# Mutating a nanobody against holo-[acyl-carrier-protein] synthase

The target is bacterial holo-[acyl-carrier-protein] synthase: MICGLGIDLVEISRIEQMLARWPERFVQRVFTPEEIALCESRGNRAAAFAARFAAKEAFSKALGTGVDKNFSWKDFAVHNHENGRPQPALSSRLAKRLQGTAVHVSLSHSDHYATAVVILEKTAWKI

The starting nanobody, numbered sequentially like the target, is: EVQLQESGGGLVQAGGSLRLSCAASGSSLSDYYMGWYRQAPGKQREVVAVIDSSGRAKYVDSVKGRFTISRDNAKNTVYLQMNSLKPEDTAVYYCNVVTDGYVVYDEWGKGTLVTVSS

Predicted starting complex, target first:
Amino acid sequence: MICGLGIDLVEISRIEQMLARWPERFVQRVFTPEEIALCESRGNRAAAFAARFAAKEAFSKALGTGVDKNFSWKDFAVHNHENGRPQPALSSRLAKRLQGTAVHVSLSHSDHYATAVVILEKTAWKI
Amino acid sequence: EVQLQESGGGLVQAGGSLRLSCAASGSSLSDYYMGWYRQAPGKQREVVAVIDSSGRAKYVDSVKGRFTISRDNAKNTVYLQMNSLKPEDTAVYYCNVVTDGYVVYDEWGKGTLVTVSS
């Protein structure tokens, strides 16, 4: 049963400007170290950051009222699976609140925009 | 914040047994679904057993019938009894909350090494 859905669309140029103006404050406050390493390794680093920023926004929307005022940007991250596919990565604090919930994420971008979709699905657990 | 400490690993001959413990401090585990995970060299961490808040358990096929997960909420502890150990069970074992479609990136313990010799 789907219990949350969020989508976000982000202008890549907005992210470029934030990276240029506040490289430490924006990057270090919003992204996990693994997200930073992944994005810095991409040919289009701004698009990679923008997609993950959109994913965090989409996740906040999927929860409803945005997180419950205790949401940290790093609580929801997008790392990579060993096969290169996006891998949602959550803080232990957030994972405990999402017990019995599956998390699905998809990322895409064009030349000018990055987008993300997050789906929350009530499940028991998967083995 | 919860702190998790795994223990009980060691070197054991194939066919042997070990019992792992996962002690929690900082907050109670009693309402949470807990899992044992393992990570072999060069591989991603994978779940092997899970237990819900009522004590119901599930296992991956490769350990079913050999491993038993249990919990003692009074001691805030989760256990993994591992019997009939095989060399392919060699890994670092961790405990944490159950996840689906995502991984937990923080608040992992150091794990406990299990080495099964042939």

Nothing here has been measured, and all structures and effects on binding are computed predictions.

## Tyr33His/Asp100Leu/Asp106Leu

What happens when three polar binder residues change together? Tyr33 in CDR1 touches target Gln99 and Trp125. In CDR3, Asp100 hydrogen-bonds to target Thr123 and Val103, and Asp106 to the backbone of target Ser92.

The mutant is predicted to be strongly deleterious. The model cannot place it reliably, so no single mutation can be blamed, though neither leucine side chain can hydrogen-bond.

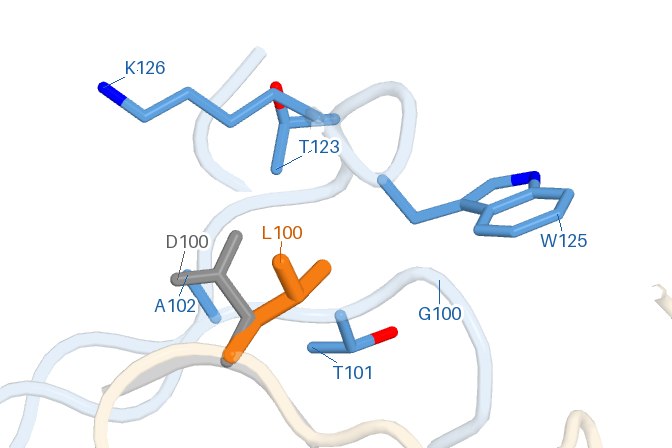
Asp100Leu near target Ala102, Thr123 and Trp125, with the old side chain gray, the new one orange and the target blue. Here and below, any dashes link polar atoms that lie close in one sampled model; the description keeps to bonds found in a majority of the models.

## Tyr105Leu

Can leucine stand in for this CDR3 tyrosine? Tyr105 lies against target Thr32, Lys74 and Ala89 through Ser91, and hydrogen-bonds to the backbones of Lys74 and Leu90.

It comes out far behind in the prediction, and its docking is uncertain. This parent sequence may depend on the ring's long reach.

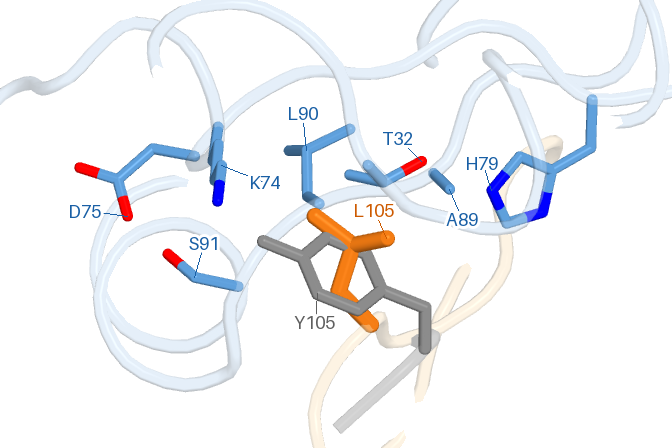
Tyr105Leu with target Thr32, Lys74, Ala89 and Leu90.

## Asp100Gly

Does binder position 100 need a side chain? Besides its bonds to target Thr123 and Val103, Asp100 rests on target Ala102.

Removing the side chain is expected to hurt. Only the backbone bond to Val103 remains, and glycine probably also loosens the loop.

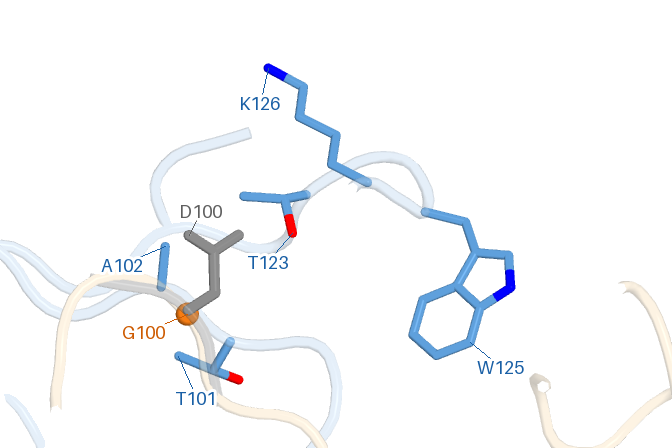
Asp100Gly beside target Ala102 and Thr123.

## Val104Met

What does a longer side chain do here? Val104, in CDR3, touches only target Ser92.

The prediction puts methionine far behind. It keeps Ser92 and also reaches target Ala95, so the contacts do not explain the loss. Valine branches at its beta carbon, a shape that favors an extended backbone and may matter in this stretch.

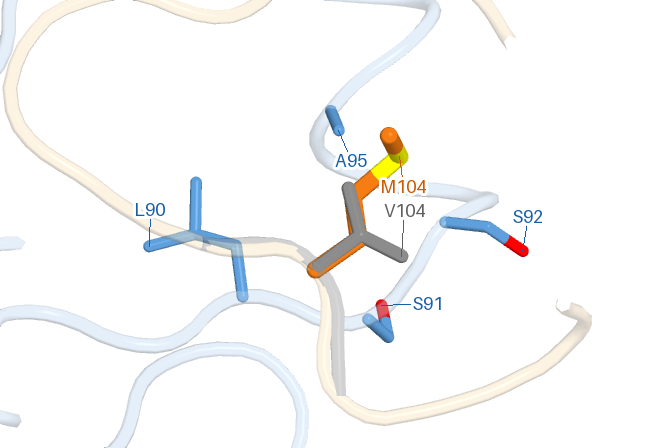
Val104Met next to target Ser92 and Ala95.

## Val103Leu

How much does one extra carbon matter? The binder's Val103 sits against target Gln87 and Ala89, and its backbone pairs with Pro88 and Leu90 along a target strand.

This mutation is predicted to be highly deleterious, leaving no trustworthy placement. Leucine moves the branch away from the backbone, which may suit strand pairing less well.

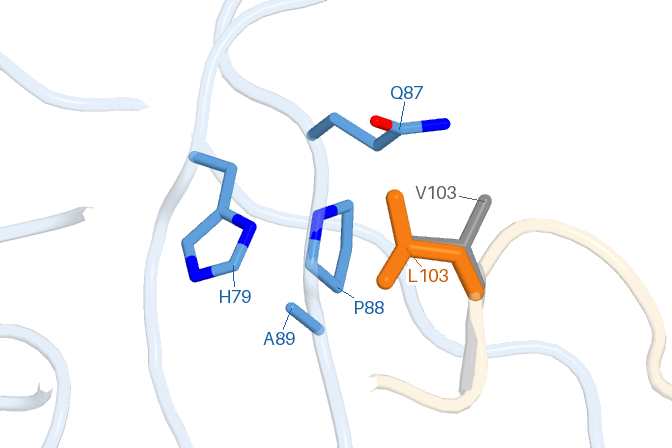
Val103Leu beside target Gln87, Pro88 and Ala89.

## Tyr32Ile/Asp100Asn/Val103Ile

What if positions 100 and 103 take other residues, alongside a CDR1 change? Tyr32 touches target Lys96 and Gln99, Asp100 sits by target Ala102 and Thr123, and the binder's Val103 pairs with the target strand.

The mutant comes out ahead in the prediction and becomes the parent sequence. Ile32 retains only Lys96. Asn100 keeps Ala102 and the backbone bond to target Val103, but drops the bond to Thr123. Ile103 preserves all of valine's contacts, plausibly because it too is beta-branched. The credit cannot be divided among the three.

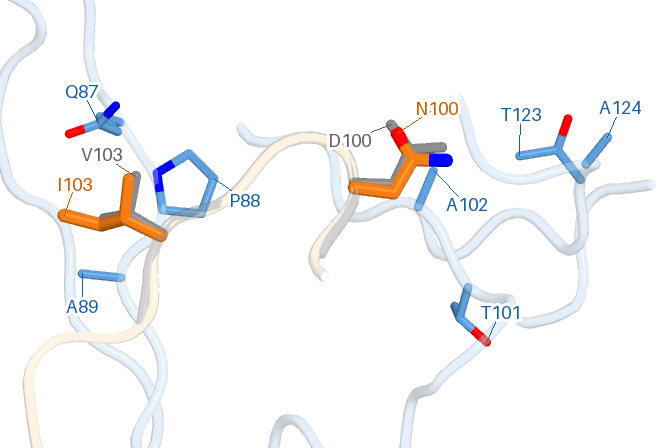
Asp100Asn and Val103Ile with target Gln87, Ala89, Ala102 and Thr123.

## Asp52Glu/Tyr59Ile/Tyr102Phe

How do two CDR2 mutations fare with a CDR3 mutation? Asp52 touches target Trp125, Tyr59 grazes target Ile127, and Tyr102 nestles among target Pro88, Leu90, Ala95 and Val103.

Together they are expected to hurt badly. Phe102 and Ile59 keep the old contacts, but Glu52 leaves Trp125. The binder also loses Asp31's bond to target Gln99 and Glu107's salt bridge to target Lys96, suggesting a wider disturbance.

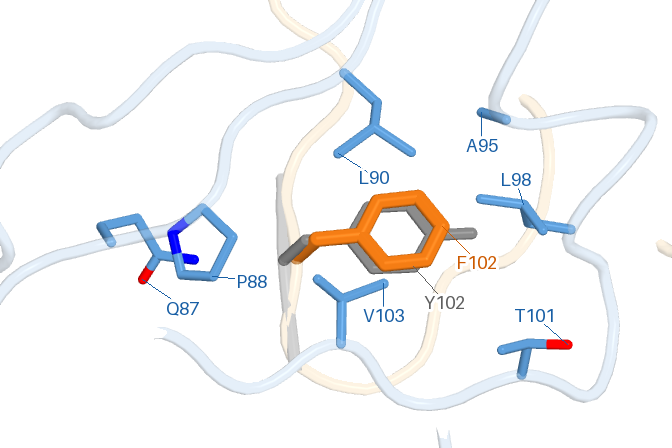
Tyr102Phe among target Pro88, Leu90, Ala95 and Val103.

## Tyr33Asp

Can a small acid replace a CDR1 ring? In this parent sequence, Tyr33 touches target Gln99 and bonds to it through the backbone.

Aspartate is predicted to be beneficial and is carried forward. It keeps both interactions and adds contact with target Trp125, while the binder's Asp106 gains hydrogen bonds to target Ser92 and Glu107 loses one. A short polar side chain may fit more easily between Gln99 and Trp125.

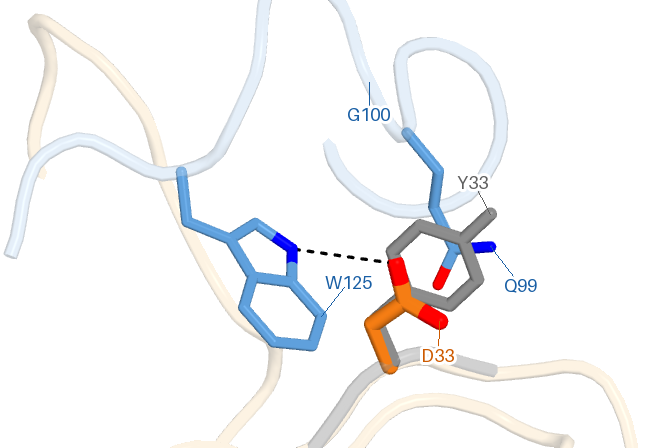
Tyr33Asp with target Gln99 and Trp125.

## Asp33Tyr/Asp52Asn/Lys58Ala

What follows from removing three binder charges around target Trp125? Asp33, Asp52 and Lys58 all touch it, with Asp33 also meeting target Gln99 and Lys58 target Ile127.

The mutant falls behind in the prediction. Tyr33 loses Trp125 and Asn52 only brushes it, although Ala58 keeps both neighbors. Undoing the favorable Tyr33Asp probably contributes.

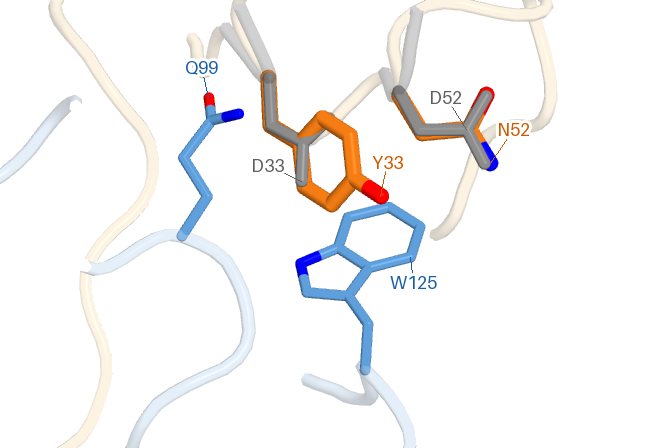
Asp33Tyr and Asp52Asn near target Gln99 and Trp125.

## Tyr102Phe

Taken alone, does this hydroxyl matter? The binder's Tyr102 occupies the largely nonpolar patch formed by target Pro88, Leu90, Ala95 and Val103.

Its removal is predicted to be deleterious. Phenylalanine touches the same residues, so the local contacts offer no explanation. Elsewhere, the binder's Asp106 loses hydrogen bonds to target Ser92 while Glu107 gains one, hinting at a shift in the loop.

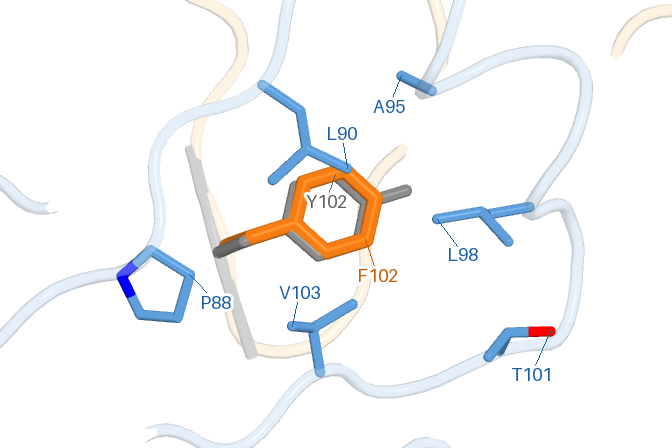
Tyr102Phe against target Pro88, Leu90, Ala95 and Val103.

## Asp33Leu/Asn96Arg/Val97Leu

How are larger side chains received beside the target helix? In CDR3, Asn96 skims target Ser92 and Val97 rests on target Lys96, while CDR1's Asp33 meets target Gln99 and Trp125.

This combination is expected to hurt severely. Arg96 finds no steady partner, Leu97 makes only glancing contacts, and Leu33 keeps its backbone bond to Gln99 but no longer packs there. The binder's Asp31 and Asp52 also lose contacts, so the added bulk may displace the loops.

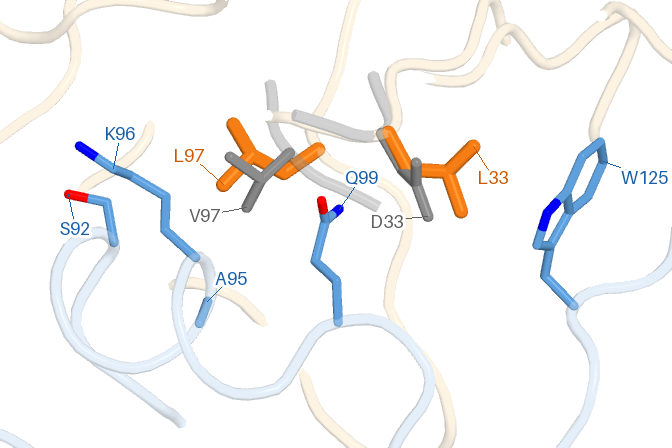
Asp33Leu and Val97Leu with target Ser92, Lys96, Gln99 and Trp125.

## Leu29Ile/Val98Ala/Tyr105Leu

What does Tyr105Leu do in a different parent sequence, with two companions? The binder's Leu29 has no steady target contact and Val98 touches target Trp125. Tyr105 spans target Thr32 and Ala89 through Ser91, bonding to the Lys74 and Leu90 backbones.

The prediction puts this mutant ahead, making it the new parent sequence. Leu105 gives up Thr32 and Lys74 but holds the rest, Ala98 still touches Trp125, and Ile29 stays off the interface. The binder's Val97 gains target Ser92 and Ala95, and Lys58 bonds to the Trp125 backbone, though Asn100 loses its backbone bond to target Val103.

The smaller Ala98 may let the loop settle differently, but no mutation is isolated. Leucine's predicted effect at 105 apparently depends on the surrounding sequence.

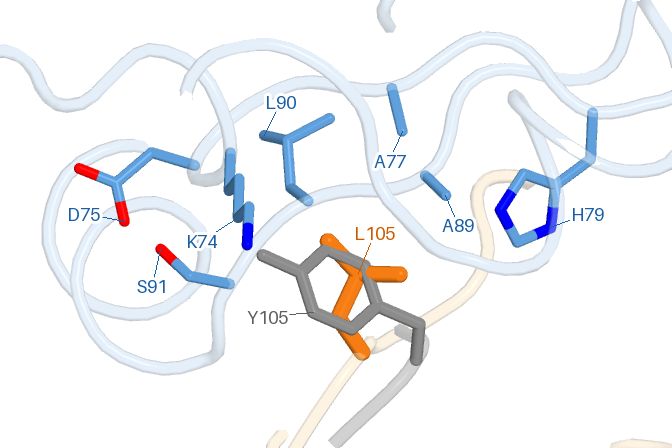
Tyr105Leu with target Lys74, Ala89, Leu90 and Ser91.

## Asp33Tyr/Tyr102Arg/Ile103Phe

Is there room for three long or bulky side chains? The binder's Asp33 touches target Gln99 and Trp125, Tyr102 fills the nonpolar patch, and Ile103 pairs with target Pro88 and Leu90.

The set is predicted to be strongly deleterious. Tyr33 keeps the old contacts, but Arg102 makes no lasting ones and Phe103 loses the Pro88 bond. A charge likely suits the patch poorly, and phenylalanine lacks the beta branch.

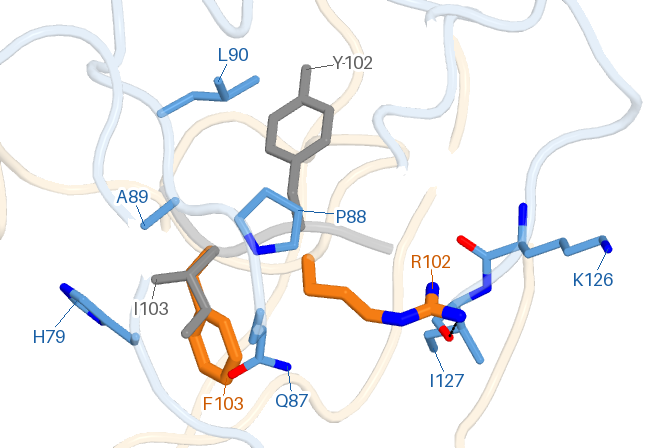
Tyr102Arg and Ile103Phe near target Gln87, Pro88, Ala89 and Leu90.

## Asp31Thr/Asp33Thr/Asp106Gln

Can neutral polar residues replace three binder aspartates? Asp31 and Asp33 bond through their backbones to target Gln99, while Asp106 touches target Ser91 and bonds to Ser92.

The mutant comes out well behind in the prediction, by a large margin. Thr31 disengages, Thr33 stops packing against Gln99, and Gln106 keeps the bond to Ser92's backbone but loses the one to its side chain. Weaker anchoring at both sites is a plausible cause.

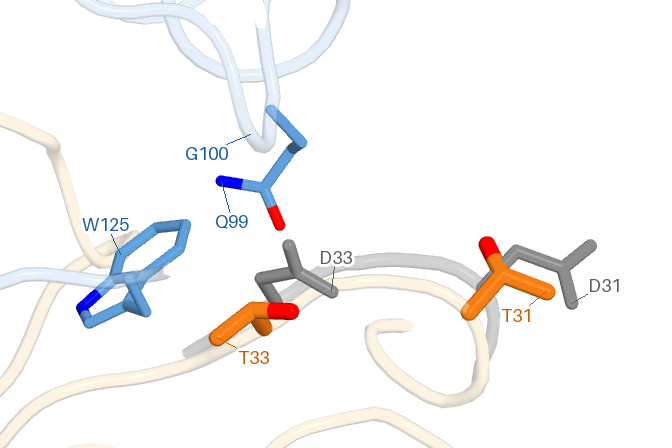
Asp31Thr and Asp33Thr beside target Gln99 and Trp125.

## Tyr59Gln

What about a lone mutation at the rim? Tyr59, in CDR2, only brushes target Ile127.

The change is predicted to be neutral, and the parent sequence stays. Glutamine makes the same faint contact, so the ring probably contributes little.

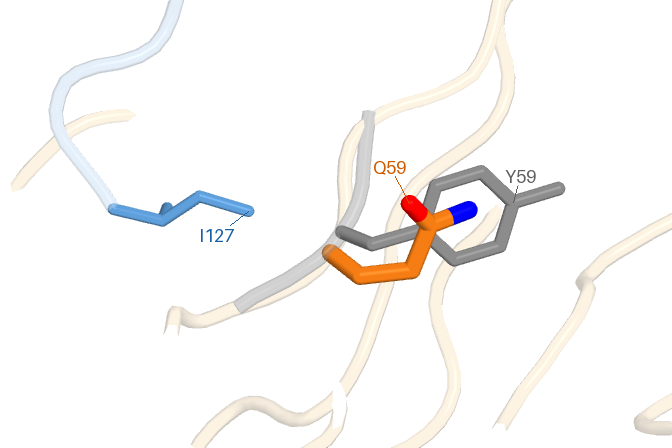
Tyr59Gln near target Ile127.

## Asp33Ile/Ile103Val/Leu105Thr

Do beta-branched residues serve at all three of these binder positions? Asp33 meets target Gln99 and Trp125, while Ile103 and Leu105 run along target Gln87 through Ser91.

The combination is expected to hurt. Ile33 and Val103 keep the old contacts, whereas Thr105 gains a bond to the Leu90 backbone but loses Ser91. The binder's Asn100 also loses bonds to target Thr123 and Ala124. Which mutation is responsible remains unclear.

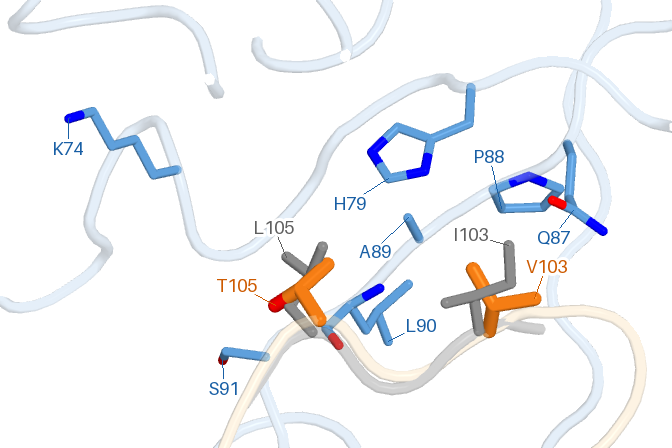
Ile103Val and Leu105Thr along target Gln87 through Ser91.

## The best design and what the target wants

The best design carries Leu29Ile/Tyr32Ile/Tyr33Asp/Val98Ala/Asp100Asn/Val103Ile/Tyr105Leu. It comes out far ahead of the start in the prediction, with a confidently modelled interface.

Its sequence is: EVQLQESGGGLVQAGGSLRLSCAASGSSISDIDMGWYRQAPGKQREVVAVIDSSGRAKYVDSVKGRFTISRDNAKNTVYLQMNSLKPEDTAVYYCNVATNGYIVLDEWGKGTLVTVSS

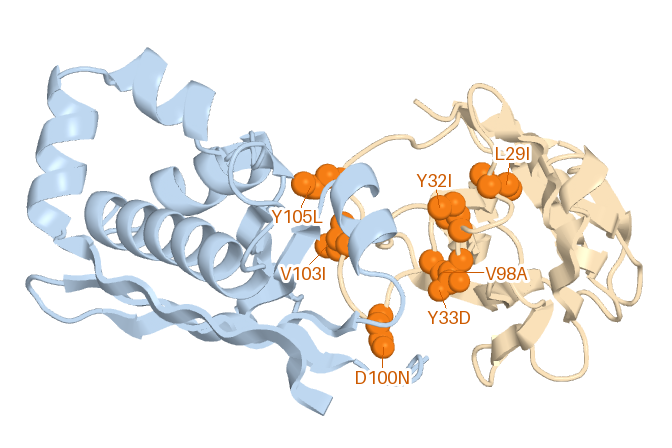
The whole final complex, with the target pale blue, the binder pale orange and side chains that differ from the start as orange spheres.

The predictions favor a CDR3 whose backbone pairs with target Pro88 and Leu90 through binder positions 103 and 105. They prefer tyrosine at 102 in the nonpolar patch, beta-branched isoleucine or valine at 103, and valine at 104. Position 105 accepts tyrosine or, in the right background, leucine.

Around that core, the favored binder has Asn100 bonding to the backbone of target Thr123, Ala124 and Lys126, with Asp106 and Glu107 engaging target Ser92 and Lys96. Asp31 and Asp33 hold target Gln99, and Asp33 joins Asp52, Lys58 and Ala98 around target Trp125. Of these, only Asp33 is supported by a beneficial single mutation. Binder position 59 appears tolerant.

The predictions argue against glycine at binder position 100, phenylalanine at 102, leucine at 103 and methionine at 104. Less directly, they discourage a charge at 102 and extra bulk at 96 and 97.